Editing a nanobody against a Rhodococcus phosphoribosyltransferase

A tyrosine on a strand of this Rhodococcus phosphoribosyltransferase offers its aromatic ring to a binder, near a loop proline and a helical leucine. All structures and outcomes here are computed, with each edit's effect inferred from a predicted complex and never measured.

Target: MAERIGANGFSPQYIVAIQYGAFVPAAELAKHFRVPVLHVEVTLMSSGDVPVCTGVELRFDKELVAHSQIIVVDNTITTGKTLKMTLDEIGKVDGVDLVSCVVHRPSLNTPNYGSPDHLLFVSKKRVSPLLR

Starting nanobody: QVQLQESGGGLVEAGGSLRLSCLGSGLYFSYIPVGWFRQAPGKEREFVASILLITGSANYADSVKGRFTISRDNAKNTVYLQMSSLKPEDTAVYYCAGMNRQGNSVWGQGTQVTVSS

The predicted pose of the binder on its target:
């Protein structure tokens, strides 16, 4: 995955990890590109059977990433809401160029909020709703 | 904890040159992307240039491309902004900034650059 991103001429200055599942894949990308990892905190509301992302918080000063190329990493995508909210929030920053990367998608789920730019695996098992 | 201190600001004539310095201190300084930002009176702070200290890879705002050069001297824990072909619209307080490993921002105090016409 990292080599494909680099082969397209994308040279990220930051890896943004969506908490908590993306930390390991983000660290691997950060090691490859030799850049820092930044974190996004997710707020979930558990009013039903499935937690729903209600907000994202950038755990970094977004002004400082202006005019940067950034990889946003999530471990798993189901509806895509968390990823979309994260991309929208970072995308408010002037001059950013974003690439999304997801490790895993259950094959029985289709993202309602769009697909990532890079997807490593499609699985036949549904992931736990508590992770999303 | 990373600390940043700017120097080198001053008054210069249009078309002139000036070099700003950003002295960094603290652990892991060489792994931190460092940027220059500026704020003119009555305007929002805007990005000027950034450098990734470990690789030397640099980015520039369109308004300064070809006129400004960001560089580093990792042995001195210093980042430079060489400004050339200065215009009155470059008049601003210039800030050096970066992030620590936890993603918390670190800003210097600012240095005034004034370009006379």
């Amino acid at each position: 995955m990292a080599e494909r991103i680099g082969a397209n001429g994308f040279s990220p200055q930051y890896i943004v990890a969506i908490q908590y599942g993306a930390f390991v894949p983000a660290a691997e990308l950060a090691k490859h590109f030799r850049v820092p990892v930044l974190h996004v905190e997710v707020t979930l509301m558990s009013s039903g059977d499935v937690p729903v992302c209600t907000g994202v918080e950038l755990r970094f000063d977004k002004e400082l990433v202006a005019h940067s190329q950034i990889i946003v990493v999530d471990n798993t995508i189901t509806t895509g809401k968390t990823l979309k909210m994260t991309l929208d929030e970072i995308g408010k920053v002037d001059g950013v160029d974003l690439v999304s990367c997801v490790v895993h998608r259950p094959s029985l789920n289709t993202p309602n909020y769009g697909s990532p730019d890079h997807l490593l695996f499609v699985s036949k098992k549904r992931v736990s709703p508590l992770l999303r | 904890q990373v600390q940043l201190q700017e120097s080198g600001g001053g008054l210069v004539e249009a078309g002139g040159s000036l070099r700003l310095s950003c002295l960094g201190s603290g652990l892991y300084f060489s792994y931190i992307p460092v940027g220059w930002f500026r704020q003119a009176p009555g305007k929002e702070r805007e990005f000027v240039a950034s450098i990734l200290l470990i690789t030397g890879s640099a980015n520039y705002a369109d308004s300064v491309k070809g006129r400004f050069t960001i560089s580093r001297d990792n042995a001195k824990n210093t980042v430079y902004l060489q400004m050339s072909s200065l215009k009155p619209e470059d008049t601003a307080v210039y800030y050096c900034a970066g992030m620590n490993r936890q993603g918390n921002s670190v800003w210097g105090q600012g240095t005034q650059v004034t370009v006379s016409s």

Numbering runs sequentially along each chain, without an antibody scheme. Initially, binder P33 in CDR1 rests on target Y14 and P36, and binder M99 in CDR3 lies against target Y14, L38 and L64. The framework covers target E63, L64, A66 and H67.

The first design combines L52V in CDR2 with G98K and R101N in CDR3, and predicted binding is improved. The edited residues make little contact before or after. Elsewhere, binder I32 replaces P33 against target P36, and binder M99 reaches target F60. This repacking may explain the gain, though no single edit can be credited. All three are carried into the current lead.

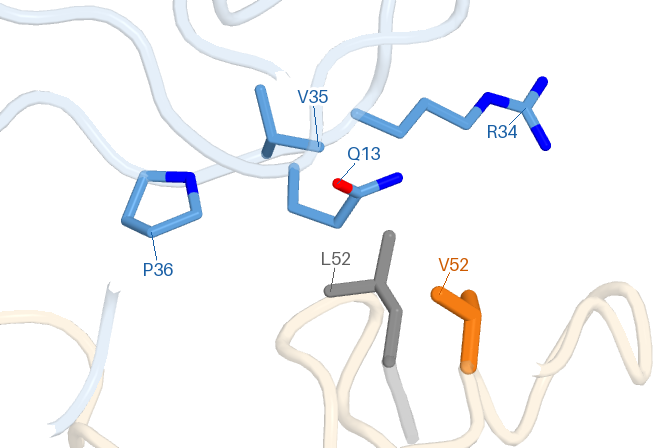
L52V near target Q13, R34, V35 and P36, with the old side chain gray, the new one orange and target residues blue. Here and below, any dashes link polar atoms that lie close in one sampled model; a bond that most other predictions lack is treated as absent in the text.

With I32V in CDR1, predicted affinity rises. Isoleucine lay against target P36; valine keeps that contact and adds Y14, while binder N59 settles against target H67. Being one carbon smaller probably lets it fit both rings. V32 joins the current lead.

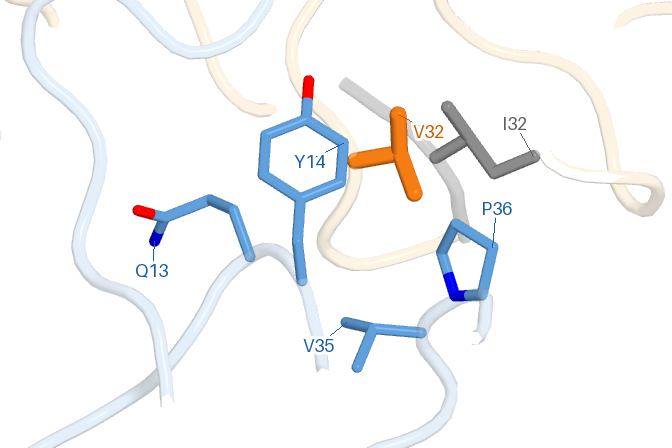
I32V beside target Q13, Y14, V35 and P36.

Next come N59D in CDR2 and N100A and S105Q in CDR3, and computed binding goes down sharply. Binder N59 had rested on target H67 and S105 on target D61 and L64, while N100 only grazed target P36. The variant has no reliable placement, so the cause stays unresolved.

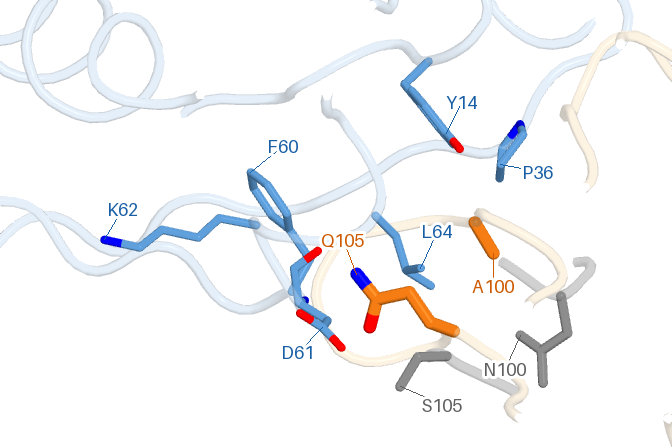
S105Q and N100A overlaid on the earlier pose, near target P36, D61 and L64.

Pairing S30D in CDR1 with S105M is strongly disfavored by the calculation, which again cannot place the binder with confidence. Binder S30 only brushed target R34. Methionine may be too long for the serine's spot against target D61 and L64, but the aspartate could also be responsible.

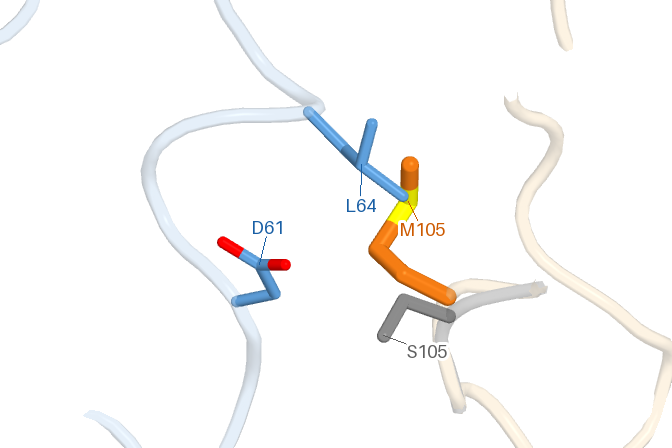
S105M overlaid on the earlier pose, beside target D61 and L64.

G103Y, in CDR3, is expected to give a much weaker binder. The glycine skimmed target P36, V37, L38 and F60, and with tyrosine no dependable pose emerges. A bulky ring plausibly lacks room where the loop passes so close.

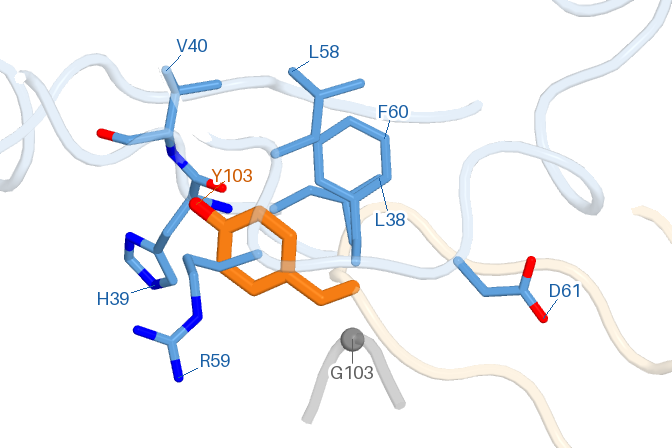
G103Y overlaid on the earlier pose, near target L38, R59, F60 and D61.

When Y31V in CDR1 accompanies N100D, predicted binding is improved. The tyrosine loosely brushed target residues 11 to 13 and 33 to 35. Valine instead nestles against target Q13, with a backbone hydrogen bond to it. Binder position 100 still only grazes target P36, so valine is the likelier contributor, although it is not tested alone. The current lead takes both edits.

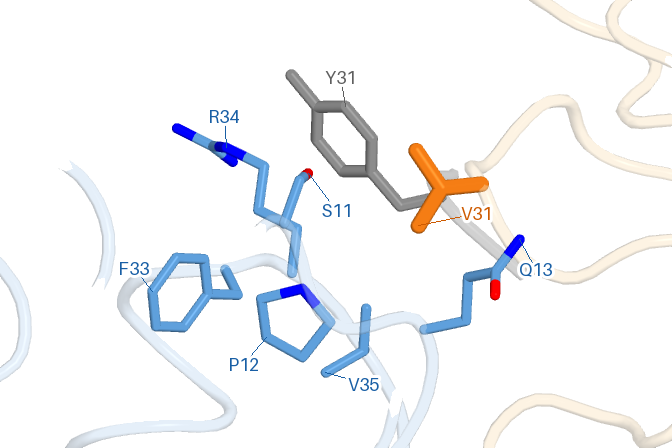
Y31V among target S11, P12, Q13, F33, R34 and V35.

With P33G, M99H and D100M together, predicted affinity falls steeply and the pose becomes uncertain. Binder P33 and D100 made only light contact, but M99 spanned target Y14, L38, F60 and L64. Polar histidine may suit that greasy patch poorly, and glycine may loosen CDR1; these effects cannot be separated.

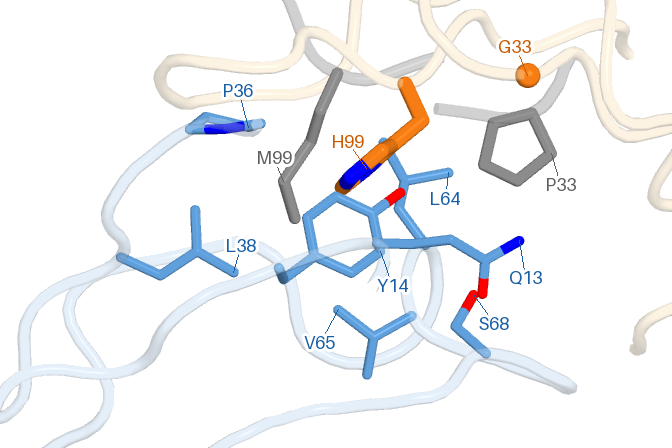
M99H and P33G overlaid on the earlier pose, near target Y14, L38 and L64.

For P33N alone, predicted binding is reduced. Proline lightly touched target Q13, Y14 and S68, whereas asparagine hydrogen-bonds to the Q13 backbone and lies against Y14 and P36. However, the binder shifts, and its V31 and V32 lose their packing. The new contacts apparently do not repay those displaced.

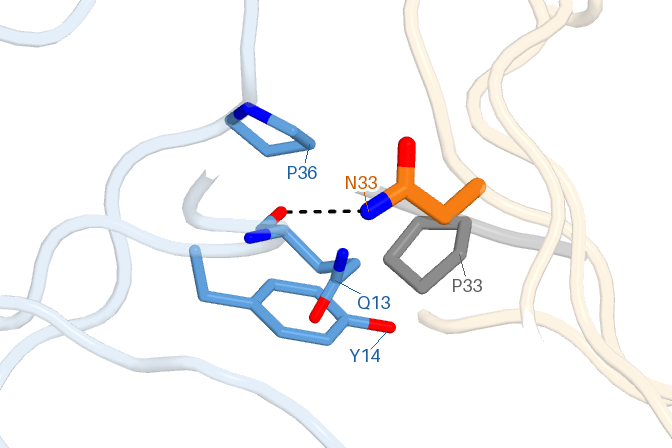
P33N with target Q13, Y14 and P36, the old binder overlaid on the new pose.

P33V is disfavored by the calculation too. Valine only brushes target Y14 and L64, and the pose moves. Binder V52 gains target Y14 and P36, but binder V31 slips off target Q13, M99 off Y14 and W107 off E63. Since polar and nonpolar replacements both shift the pose, proline's rigid backbone may be what matters.

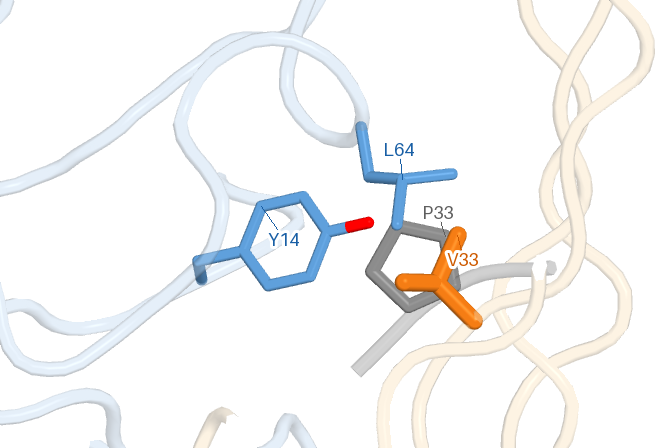
P33V with target Y14 and L64, the old binder overlaid on the new pose.

The design with K98Q and S105R is expected to be a far weaker binder. Binder position 98 still only grazes target L64. Arginine keeps serine's contacts and adds a salt bridge to target D61, yet the pose shifts and framework W107 loses its hold on target D61, E63 and L64. The long side chain may crowd out the tryptophan, though K98Q could contribute.

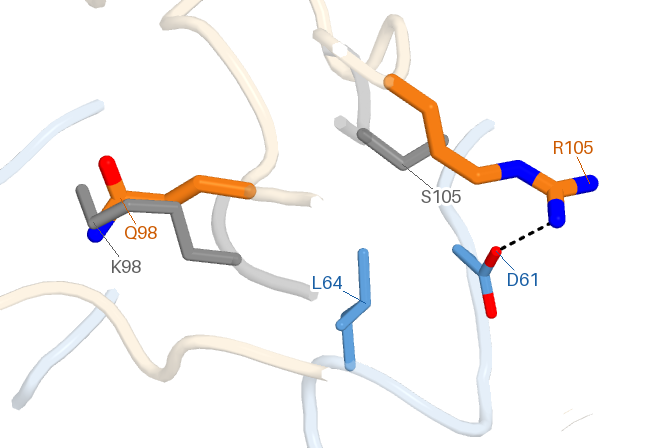
S105R and K98Q beside target D61 and L64.

After V32D, computed binding goes down a long way. Valine covered target Y14 and P36, while aspartate scarcely reaches P36. The binder moves, loosening its V31 from target Q13, N59 from H67 and M99 from Y14. Burying a charge against nonpolar rings is costly, which likely explains the retreat.

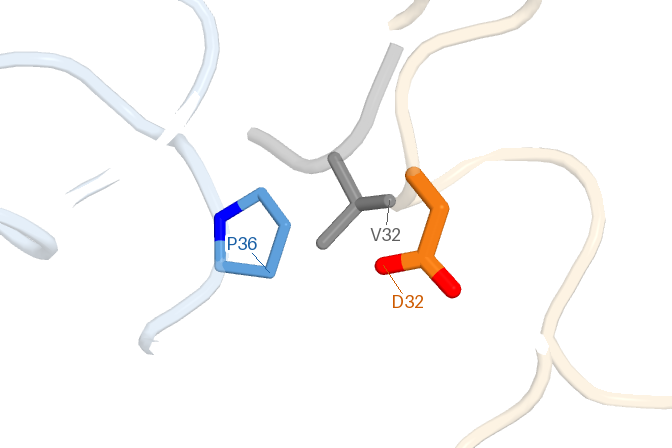
V32D near target P36, the old binder overlaid on the new pose.

G103L brings a large fall in predicted affinity. Leucine packs against target L38, which glycine only skimmed, but binder V31 loses target Q13, V32 loses Y14 and N59 loses H67. As with tyrosine, added bulk or the loss of glycine's backbone freedom seems to unsettle the fit.

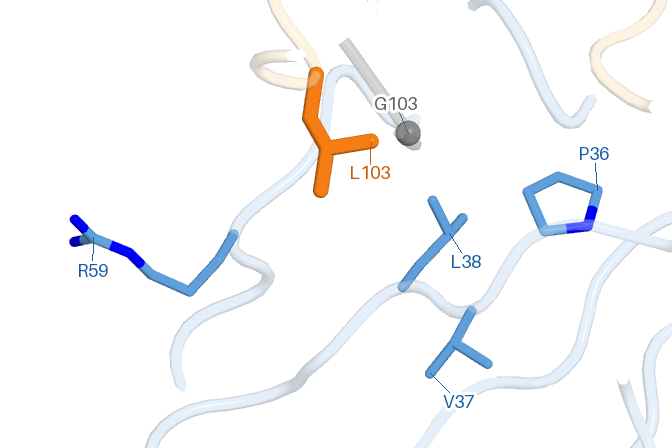
G103L beside target P36, V37, L38 and R59.

Combining A97W and D100L in CDR3 leaves predicted binding greatly reduced, with no trustworthy pose. The original residues only grazed target L64 and P36, respectively. Tryptophan may overfill the base of the loop, but the contacts do not settle the cause.

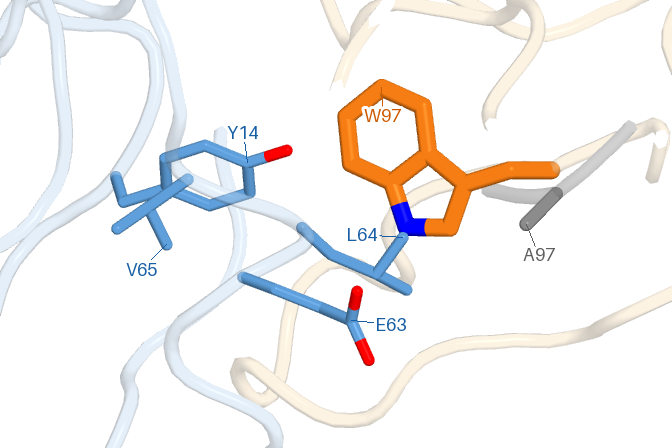
A97W overlaid on the earlier pose, near target Y14, E63, L64 and V65.

The set V31I, V32I and V52A is heavily disfavored by the calculation. Binder I31 loses valine's hydrogen bond and packing with target Q13, and I32 keeps target P36 but not Y14, mirroring the earlier I32V result. Position 52 remains marginal, and binder W107 loses its hydrogen bond to target D61. The larger CDR1 side chains probably fit less snugly.

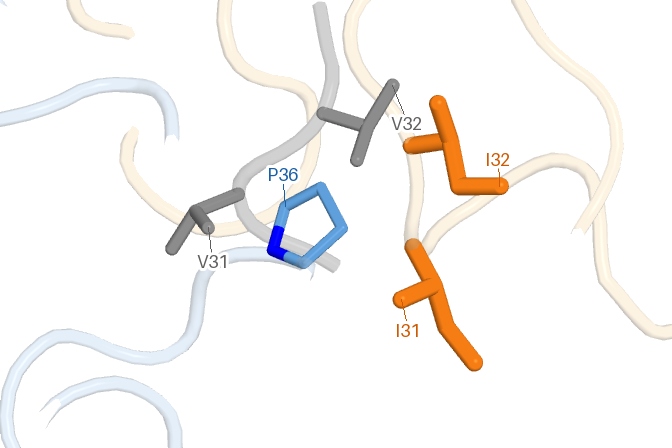
V32I and V31I near target P36, the old binder overlaid on the new pose.

With V31L and N101R, computed binding goes down markedly. Leucine gives up target Q13 and only brushes P36, and arginine finds no lasting partner where asparagine grazed P36. In the shifted pose, binder V32 leaves target Y14 and N59 leaves H67. Position 31 again appears to prefer a compact residue, though the arginine may share the blame.

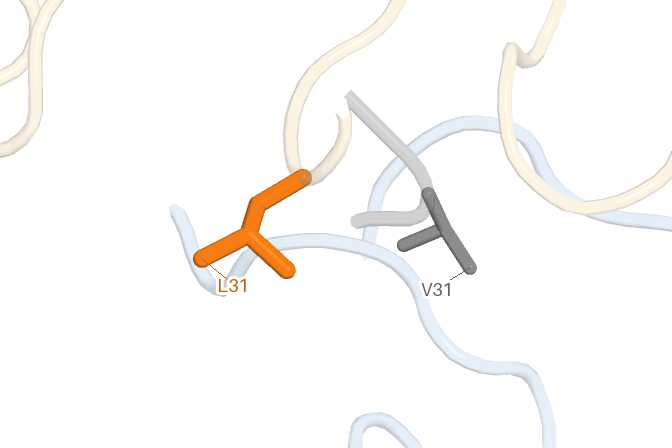
V31L with the old binder overlaid on the new pose, and no target residue close enough to draw.

The best design overall is the sixth, carrying Y31V, I32V, L52V, G98K, N100D and R101N. Its predicted binding is far better than the start's, and its modelled interface is moderately confident.

Final nanobody: QVQLQESGGGLVEAGGSLRLSCLGSGLYFSVVPVGWFRQAPGKEREFVASIVLITGSANYADSVKGRFTISRDNAKNTVYLQMSSLKPEDTAVYYCAKMDNQGNSVWGQGTQVTVSS

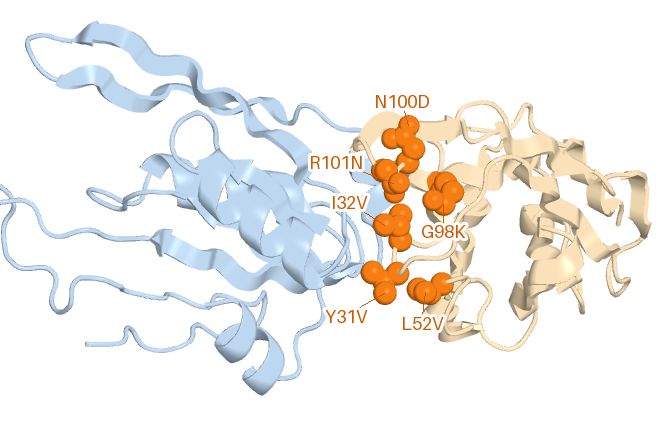
The final complex, target pale blue and binder pale orange, with side chains that differ from the start as orange spheres.

For this target, the predictions favor compact nonpolar residues in CDR1: binder V31 against target Q13 and V32 across Y14 and P36, with proline retained at 33. They favor keeping hydrophobic M99 over target Y14, L38, F60 and L64, glycine at binder 103, and small S105 beside target D61 and L64, although 99 and 105 change only alongside other edits. Binder N59 rests on target H67. The unedited framework supplies the rest: aromatic F37 and W107 on target E63 and L64, F47 on A66 and H67, a salt bridge from R45 to E63, and a hydrogen bond from W107 to D61. The calculations argue against a negative charge at binder 32, larger side chains at 31, 32, 103 or 105, and any new contact that costs the existing ones.